# Nanobody design against a flavodoxin-like domain-containing protein

The target is a flavodoxin-like domain-containing protein from a Spirochaetota bacterium.

Target sequence: MNIGIIYSTEKRVIEKLVNGLKRGLEEQGNTVMLFPDNSTTFSGLASCRHIFVGSFITAAFKPKTPPRLRDALSKVPGISGKRSIAFIASGGLGARKALLVLMNDMEKQGCFIIDQKAFSSENDAYQFGKTIKLKDV

Starting nanobody, numbered sequentially along the chain: EVQLVESGGGLVQPGGSLRLSCTASGMSAFRDFMGWYRQAPGNQRELAATINHRGYPNYADSVKGRFTISRDKNTVYLQMNSLKPEDTAVYYCHLGEYLGRADYDDYWGQGTQVTVSS

Predicted complex (target, then binder):
């Protein structure tokens, strides 16, 4: 199935997680498209019924979804109803709050959250992508 | 166990209005997503409007400004104004439930016909 990954470019660690996640998902036979938050277009996401959205912990207290990532979400064609997975780089202090904030911002755009994860390493992301069971919609 | 009961469809002239309702029973999720999808003959089922458990509504571009979705607990309403012939379709109530750890289910109503014809 077609899967989109939208992610913040502010932290390079996220690119490593995205690469691992993409490899794991592709080993299950999915087609994975990458959309960094500085992409010129998000039109390729129109065909994706499933999306992953990746951010980082912006602060230990009162974390926020990075503004560029939030703006990217507003540009995703047909985002309402997409089965969506939120993920954060790092399992450090504030990860749970950062995930909650990201999930809330995704839900404001109409995303249907089906999972959430804090990835500690590229291999952690790879294993998640290799094993996650997504229902065809 | 989960049941969706729809009502409110019918035949209406262009420019007219209809109000759809849908009540869900047997829900158990802490995050959910209710809405209306529609399917015209020969087409794929498409999203018309959604509203989540926090009350945030979202609309397809084709209905924005004309349709209003609202929610009272387990009941979702779709107010359809300024109806056009291209709104003719079977409208399906949808409930998406996130049950945790990638466990989620989709439920569909039986569909209600909306026909906009002069």
């Amino acid at each position: 199935m077609n899967i989109g990954i939208i992610y913040s470019t502010e932290k390079r660690v996220i690119e490593k997680l995205v690469n691992g996640l993409k490899r794991g998902l592709e080993e299950q036979g999915n087609t994975v498209m990458l959309f960094p938050d500085n992409s010129t277009t998000f039109s390729g996401l129109a065909s994706c019924r499933h999306i992953f959205v990746g951010s980082f912990i912006t602060a230990a207290f009162k974390p926020k979804t990075p503004p560029r990532l939030r703006d990217a979400l507003s540009k995703v064609p047909g985002i309402s109803g997409k089965r969506s997975i939120a993920f954060i780089a790092s399992g450090g202090l504030g990860a749970r709050k950062a995930l909650l904030v990201l999930m809330n911002d995704m839900e404001k755009q109409g995303c249907f959250i089906i999972d959430q994860k804090a990835f500690s390493s590229e291999n952690d992301a790879y294993q998640f992508g290799k094993t996650i069971k997504l229902k065809d919609v | 166990e989960v049941q969706l009961v729809e009502s409110g469809g019918g035949l209406v002239q262009p420019g007219g209005s209809l109000r759809l309702s849908c009540t869900a029973s047997g829900m158990s999720a802490f995050r959910d997503f209710m809405g209306w999808y529609r399917q015209a003959p020969g087409n794929q089922r498409e999203l018309a409007a959604t509203i989540n458990h926090r009350g945030y509504p979202n609309y397809a571009d084709s209905v924005k400004g004309r349709f209003t979705i609202s929610r009272d607990k387990n009941t979702v309403y779709l107010q359809m104004n300024s109806l056009k012939p291209e709104d003719t379709a079977v409208y399906y109530c949808h409930l998406g439930e996130y049950l945790g750890r990638a466990d989620y289910d989709d439920y569909w109503g039986q569909g209600t016909q909306v026909t906009v014809s002069s």

All structures and binding effects described here are computed predictions, not measurements.

## R31H

Predicted affinity following R31H turns out much lower. In the starting design, Arg31 of the binder's CDR1 forms a salt bridge with Glu107 on a target helix. The histidine variant cannot be placed reliably on the target. Histidine is shorter and mostly uncharged, so it probably cannot stand in for arginine beside this acidic residue.

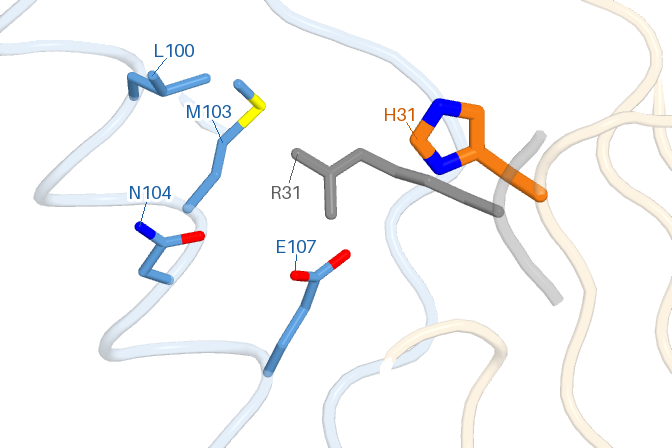
R31H near target Met103, Asn104 and Glu107, with the old side chain in gray, the new one in orange and target residues in blue. Only one of the repeated predictions is pictured each time, with dashes for its possible hydrogen bonds; the description keeps to bonds found in a majority of the models.

## G96R

Put simply, G96R is predicted to make this binder stick less tightly. Gly96, in CDR3, only grazes the target's Phe112, and with arginine there the model finds no convincing complex. A positive charge may be unwelcome next to that hydrophobic ring and the target's own Arg83.

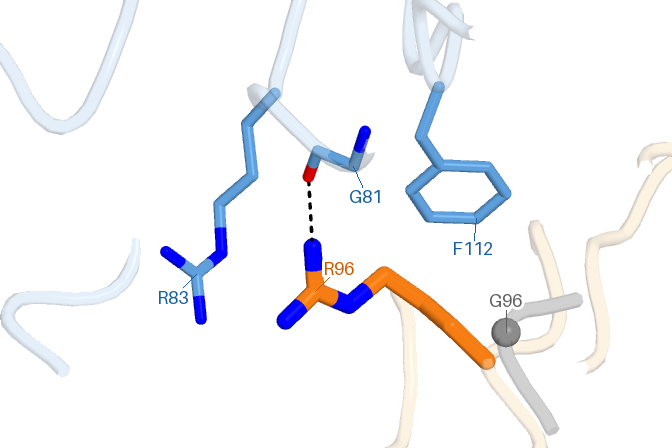
G96R with target Gly81, Arg83 and Phe112.

## N58L

Next comes N58L, which diminishes computed binding. Asn58, in CDR2, rests against the target's Gln109 and Gly110, whereas the leucine variant has no dependable binding position. The two side chains are similar in size, which suggests that this spot prefers a polar group. The starting design remains the parent sequence, on which the next mutation is made.

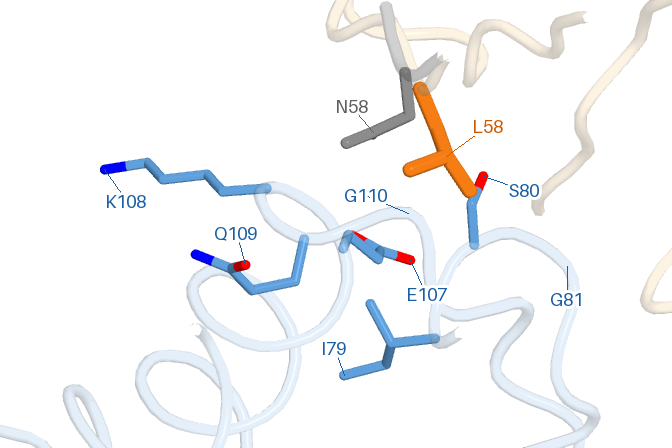
N58L laid onto the earlier design's pose, near target Lys108, Gln109 and Gly110.

## Y56F

After Y56F, predicted affinity is about the same. Tyr56 of CDR2 lies against the target's Lys108, and phenylalanine does likewise. The ring appears to supply this contact, with little help from the hydroxyl. The parent sequence keeps its tyrosine.

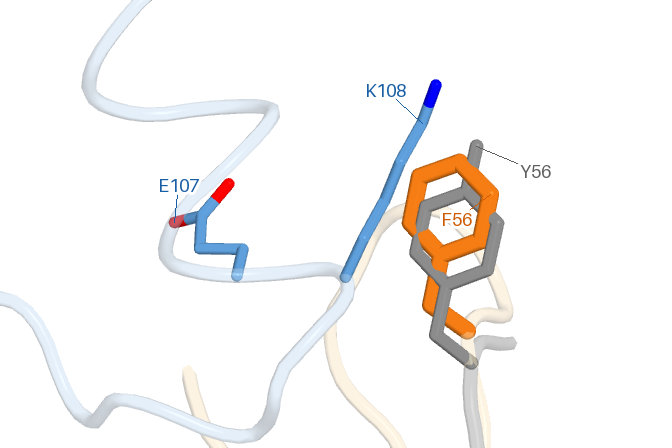
Y56F with target Glu107 and Lys108.

## G96L

Modelled engagement of the target intensifies with G96L. Where glycine hardly reaches the target's Phe112, leucine nestles against both Phe112 and Arg83. It plausibly fills a gap with hydrophobic surface, without the charge that arginine brings to this position.

Other contacts shift too. The binder's Arg31 trades its salt bridge with target Glu107 for a hydrogen bond to the backbone of target Ile113. Glu107 instead pairs with the binder's Arg54 and touches its Tyr56. Meanwhile, binder Asn58 and Tyr98 lose contact with target Gly110 and Asp115, respectively. The gain may therefore reflect this resettling as well as the leucine's own contacts. G96L joins the parent sequence.

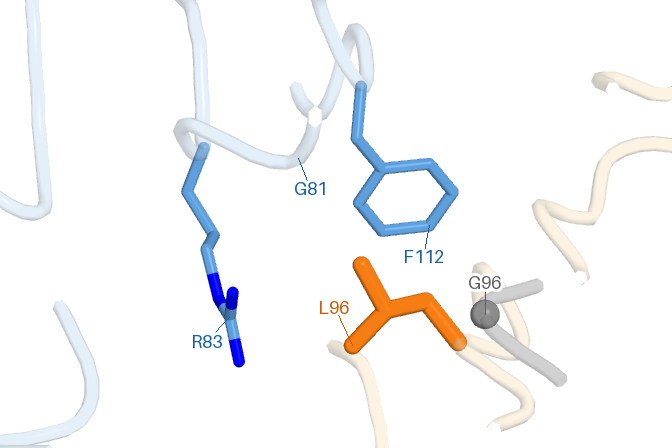
G96L with target Gly81, Arg83 and Phe112.

## Y104N

Predicted affinity following Y104N is far lower. The binder's Tyr104, in CDR3, sits among the target's Arg83, Phe112, Ile114 and Lys135. Its side chain hydrogen-bonds to Arg83 and its backbone to Lys135. With asparagine, the complex becomes uncertain. A short amide can make hydrogen bonds, but probably lacks the reach and surface to fill this site.

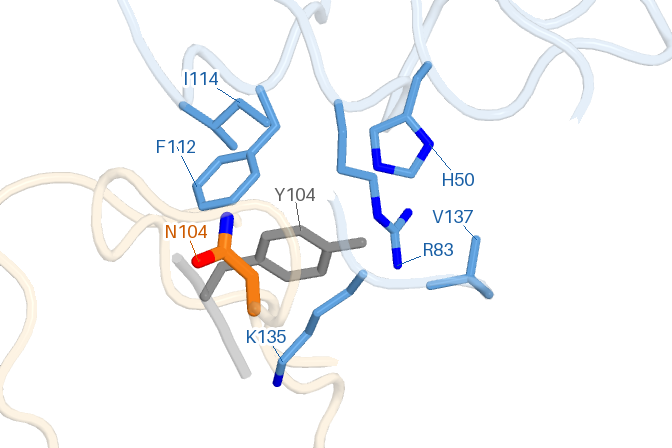
Y104N laid onto the earlier design's pose, among target Arg83, Phe112, Ile114 and Lys135.

## Y104E

In the prediction, Y104E makes the binder hold on much less tightly, and no trustworthy arrangement emerges. Glutamate might seem a good partner for the target's Arg83 and Lys135. However, it also replaces the ring lying against target Phe112 and Ile114 with a charged group, and nearby positive charges apparently cannot compensate.

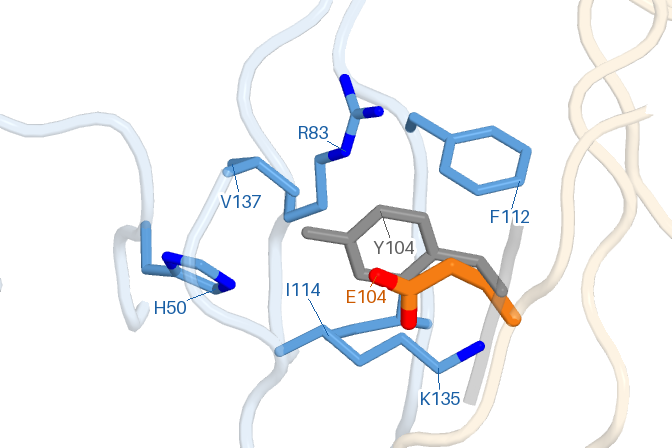
Y104E among target Arg83, Phe112, Ile114 and Lys135.

## Y104F

Here Y104F is examined, and it sharply diminishes predicted binding. Phenylalanine retains the ring, yet the model can no longer position the binder with confidence. Only the hydroxyl is missing, which points to its hydrogen bond, made to the target's Arg83 in the parent sequence. The same substitution is tolerated at binder position 56, so a hydroxyl's value depends on its surroundings.

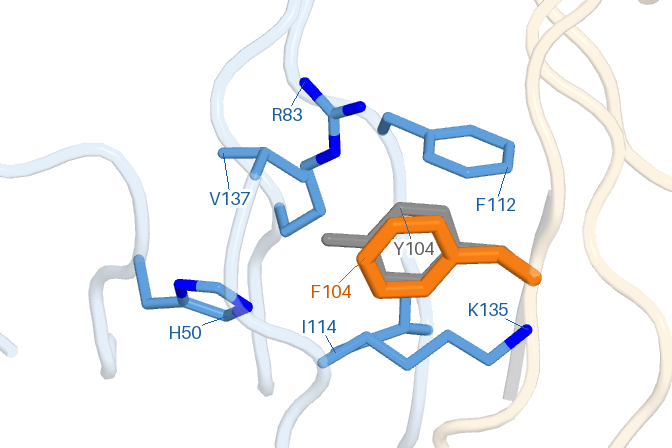
Y104F among target His50, Arg83, Phe112 and Ile114.

## R54K

After R54K, computed affinity is higher. Arg54, in CDR2, hydrogen-bonds to the target's Asn104 and forms a salt bridge with Glu107. Lysine preserves both interactions and also lies closely against Glu107. Its slimmer tip may let it settle better on the helix while still supplying a positive charge. R54K is carried forward alongside G96L.

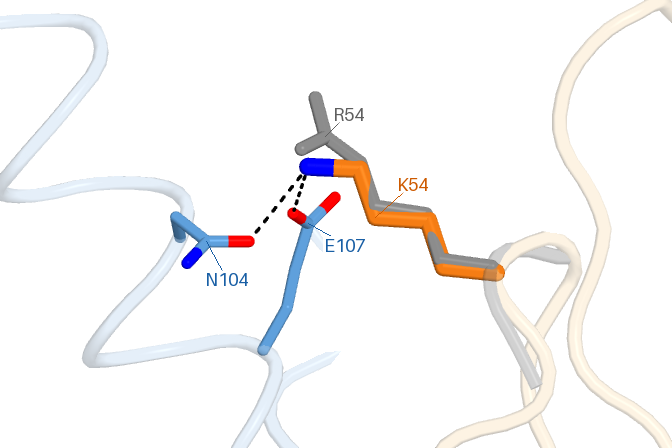
R54K with target Asn104 and Glu107.

## F33D

Predicted engagement of the target wanes steeply with F33D. Phe33, in CDR1, covers the target's Gly81, Gly110 and Phe112, whereas aspartate touches only Phe112. Glycines leave the backbone exposed for a flat ring to lie on, and a small, charged side chain is probably a poor cover for such a surface.

Elsewhere, binder Thr50 loses its hydrogen bond to target Ser80, while binder Arg31 and Tyr98 pull away from target Ile113 and Phe112, respectively. New contacts, including a salt bridge from binder Asp106 to target Arg83, do not make up the difference.

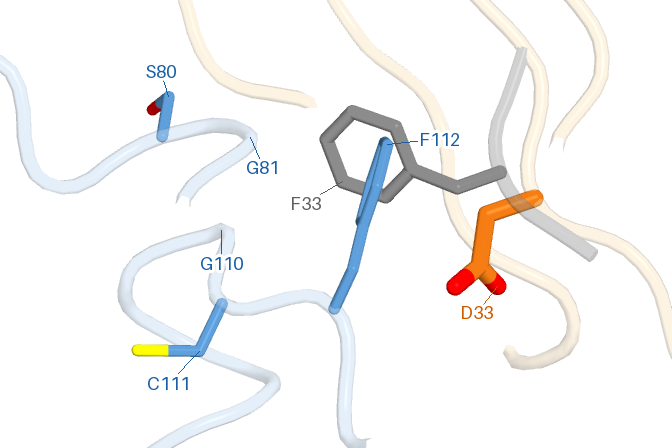
F33D with target Gly81, Gly110 and Phe112.

## Y104I

Modelled affinity following Y104I turns out much lower. In the current parent sequence, Tyr104 hydrogen-bonds to the target's His50 rather than Arg83. Isoleucine still touches target Arg83, Phe112 and Ile114, and adds Val137, but loses the His50 bond and the contacts with Lys135. The binder's Ala102 also leaves target Asp115. As with phenylalanine, hydrophobic contact alone seems insufficient.

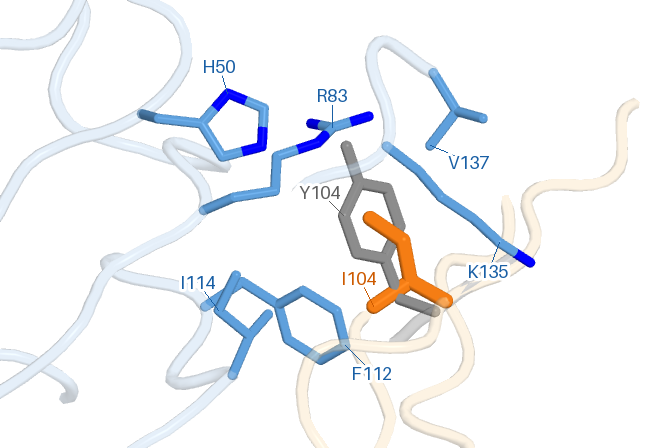
Y104I among target His50, Arg83, Phe112, Ile114, Lys135 and Val137.

## Y98W

With Y98W, the binder is expected to stick about as tightly as before. Tyr98, in CDR3, leans on the target's Phe112 and Ile114. Tryptophan keeps those contacts and adds a hydrogen bond to the Ile114 backbone. That bond brings no clear benefit, perhaps because it merely replaces one to water. Tyr98 stays in the parent sequence.

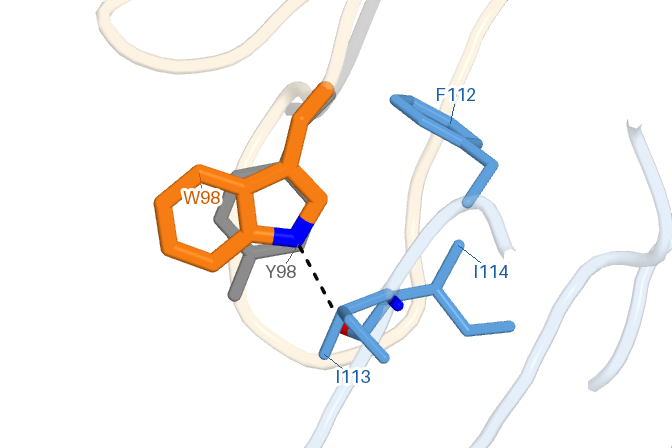
Y98W with target Phe112, Ile113 and Ile114.

## Y104R

Turning to Y104R, computed binding is greatly diminished. Tyrosine's contacts with target His50, Arg83, Phe112, Ile114 and Lys135 give way to a complex that cannot be modelled reliably. Arginine offers length and hydrogen bonding, but lacks the ring and brings positive charge to an already basic site. Together, the variants here suggest a need for both ring and hydroxyl.

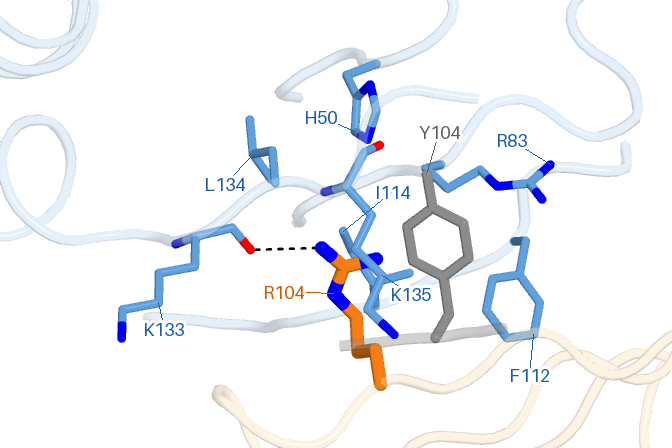
Y104R among target His50, Arg83, Phe112, Ile114 and Lys135.

## D106E

After D106E, the predicted affinity is higher. Asp106, in CDR3, forms a salt bridge with the target's Arg83 in the starting design, but scarcely reaches it in the current parent sequence. Glutamate restores the bridge, most likely because its extra methylene carries the same charge farther. D106E is added to the parent sequence.

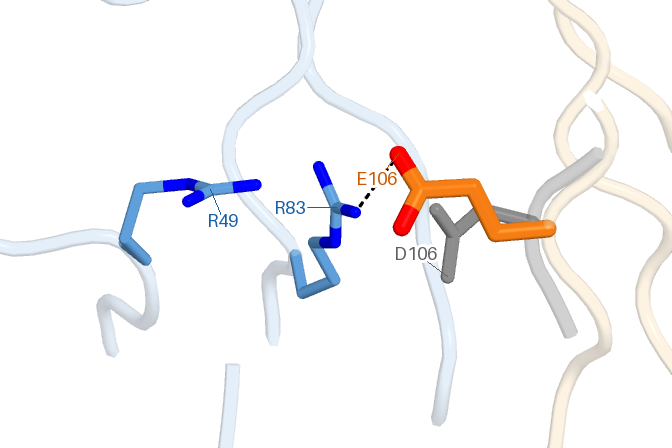
D106E with target Arg49 and Arg83.

## R101S

Modelled engagement by the R101S variant is essentially unchanged. Arg101, in CDR3, only brushes the target's Ile114, and so does serine. Losing a long, charged side chain with so little effect suggests that it contributes little to the interface. The mutation is not kept.

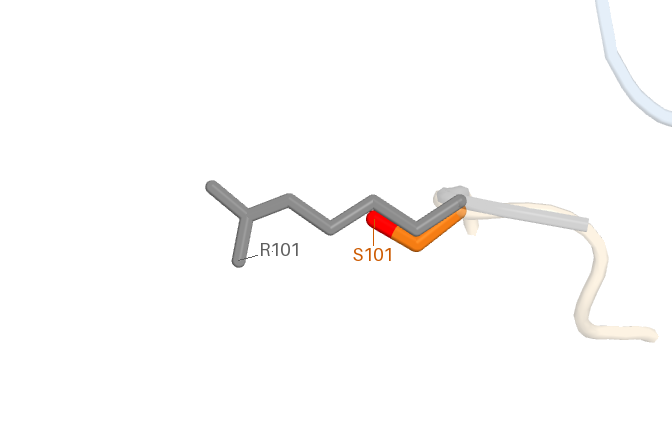
R101S, with no target residue close enough to be drawn.

## The resulting design: R54K/G96L/D106E

The best design overall carries R54K/G96L/D106E. It is predicted to bind far better than the starting nanobody, and its interface is modelled with confidence.

Final sequence: EVQLVESGGGLVQPGGSLRLSCTASGMSAFRDFMGWYRQAPGNQRELAATINHKGYPNYADSVKGRFTISRDKNTVYLQMNSLKPEDTAVYYCHLLEYLGRADYDEYWGQGTQVTVSS

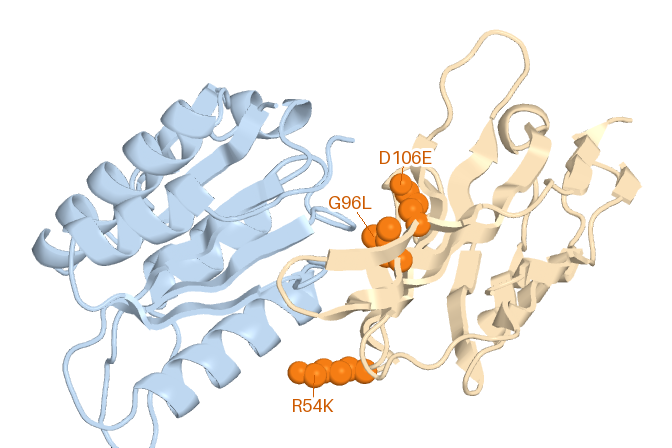
The whole final complex, with the target in pale blue, the binder in pale orange and the R54K/G96L/D106E side chains as orange spheres.

## What this target wants from a binder

The predictions favor aromatic and hydrophobic side chains around the target's Phe112 and Ile114. Binder Phe33 covers Phe112 and the neighboring glycines, Leu96 sits against Phe112 and Arg83, and position 98 accepts either tyrosine or tryptophan. Binder Tyr104 is the most demanding residue tested. None of its replacements is tolerated, probably because the site needs a ring together with a hydroxyl that reaches target Arg83 or His50.

Around this core, the predictions favor complementary charges of suitable length. Binder Lys54 pairs with target Glu107, binder Glu106 reaches target Arg83, and the binder's untested Asp103 and Asp105 pair with target Lys135. Polar groups also meet the target's backbone: in the final model, binder Arg31, Asn58 and Ala102 hydrogen-bond to it at Ile113, Lys108 and Ile114, respectively. There is more latitude at binder position 56, where phenylalanine serves about as well as tyrosine, and at 101, where serine can replace arginine.

The changes to avoid, according to the predictions, are replacing binder Tyr104, putting charge against the hydrophobic patch as in F33D or G96R, shortening Arg31 to histidine, and swapping polar Asn58 for leucine.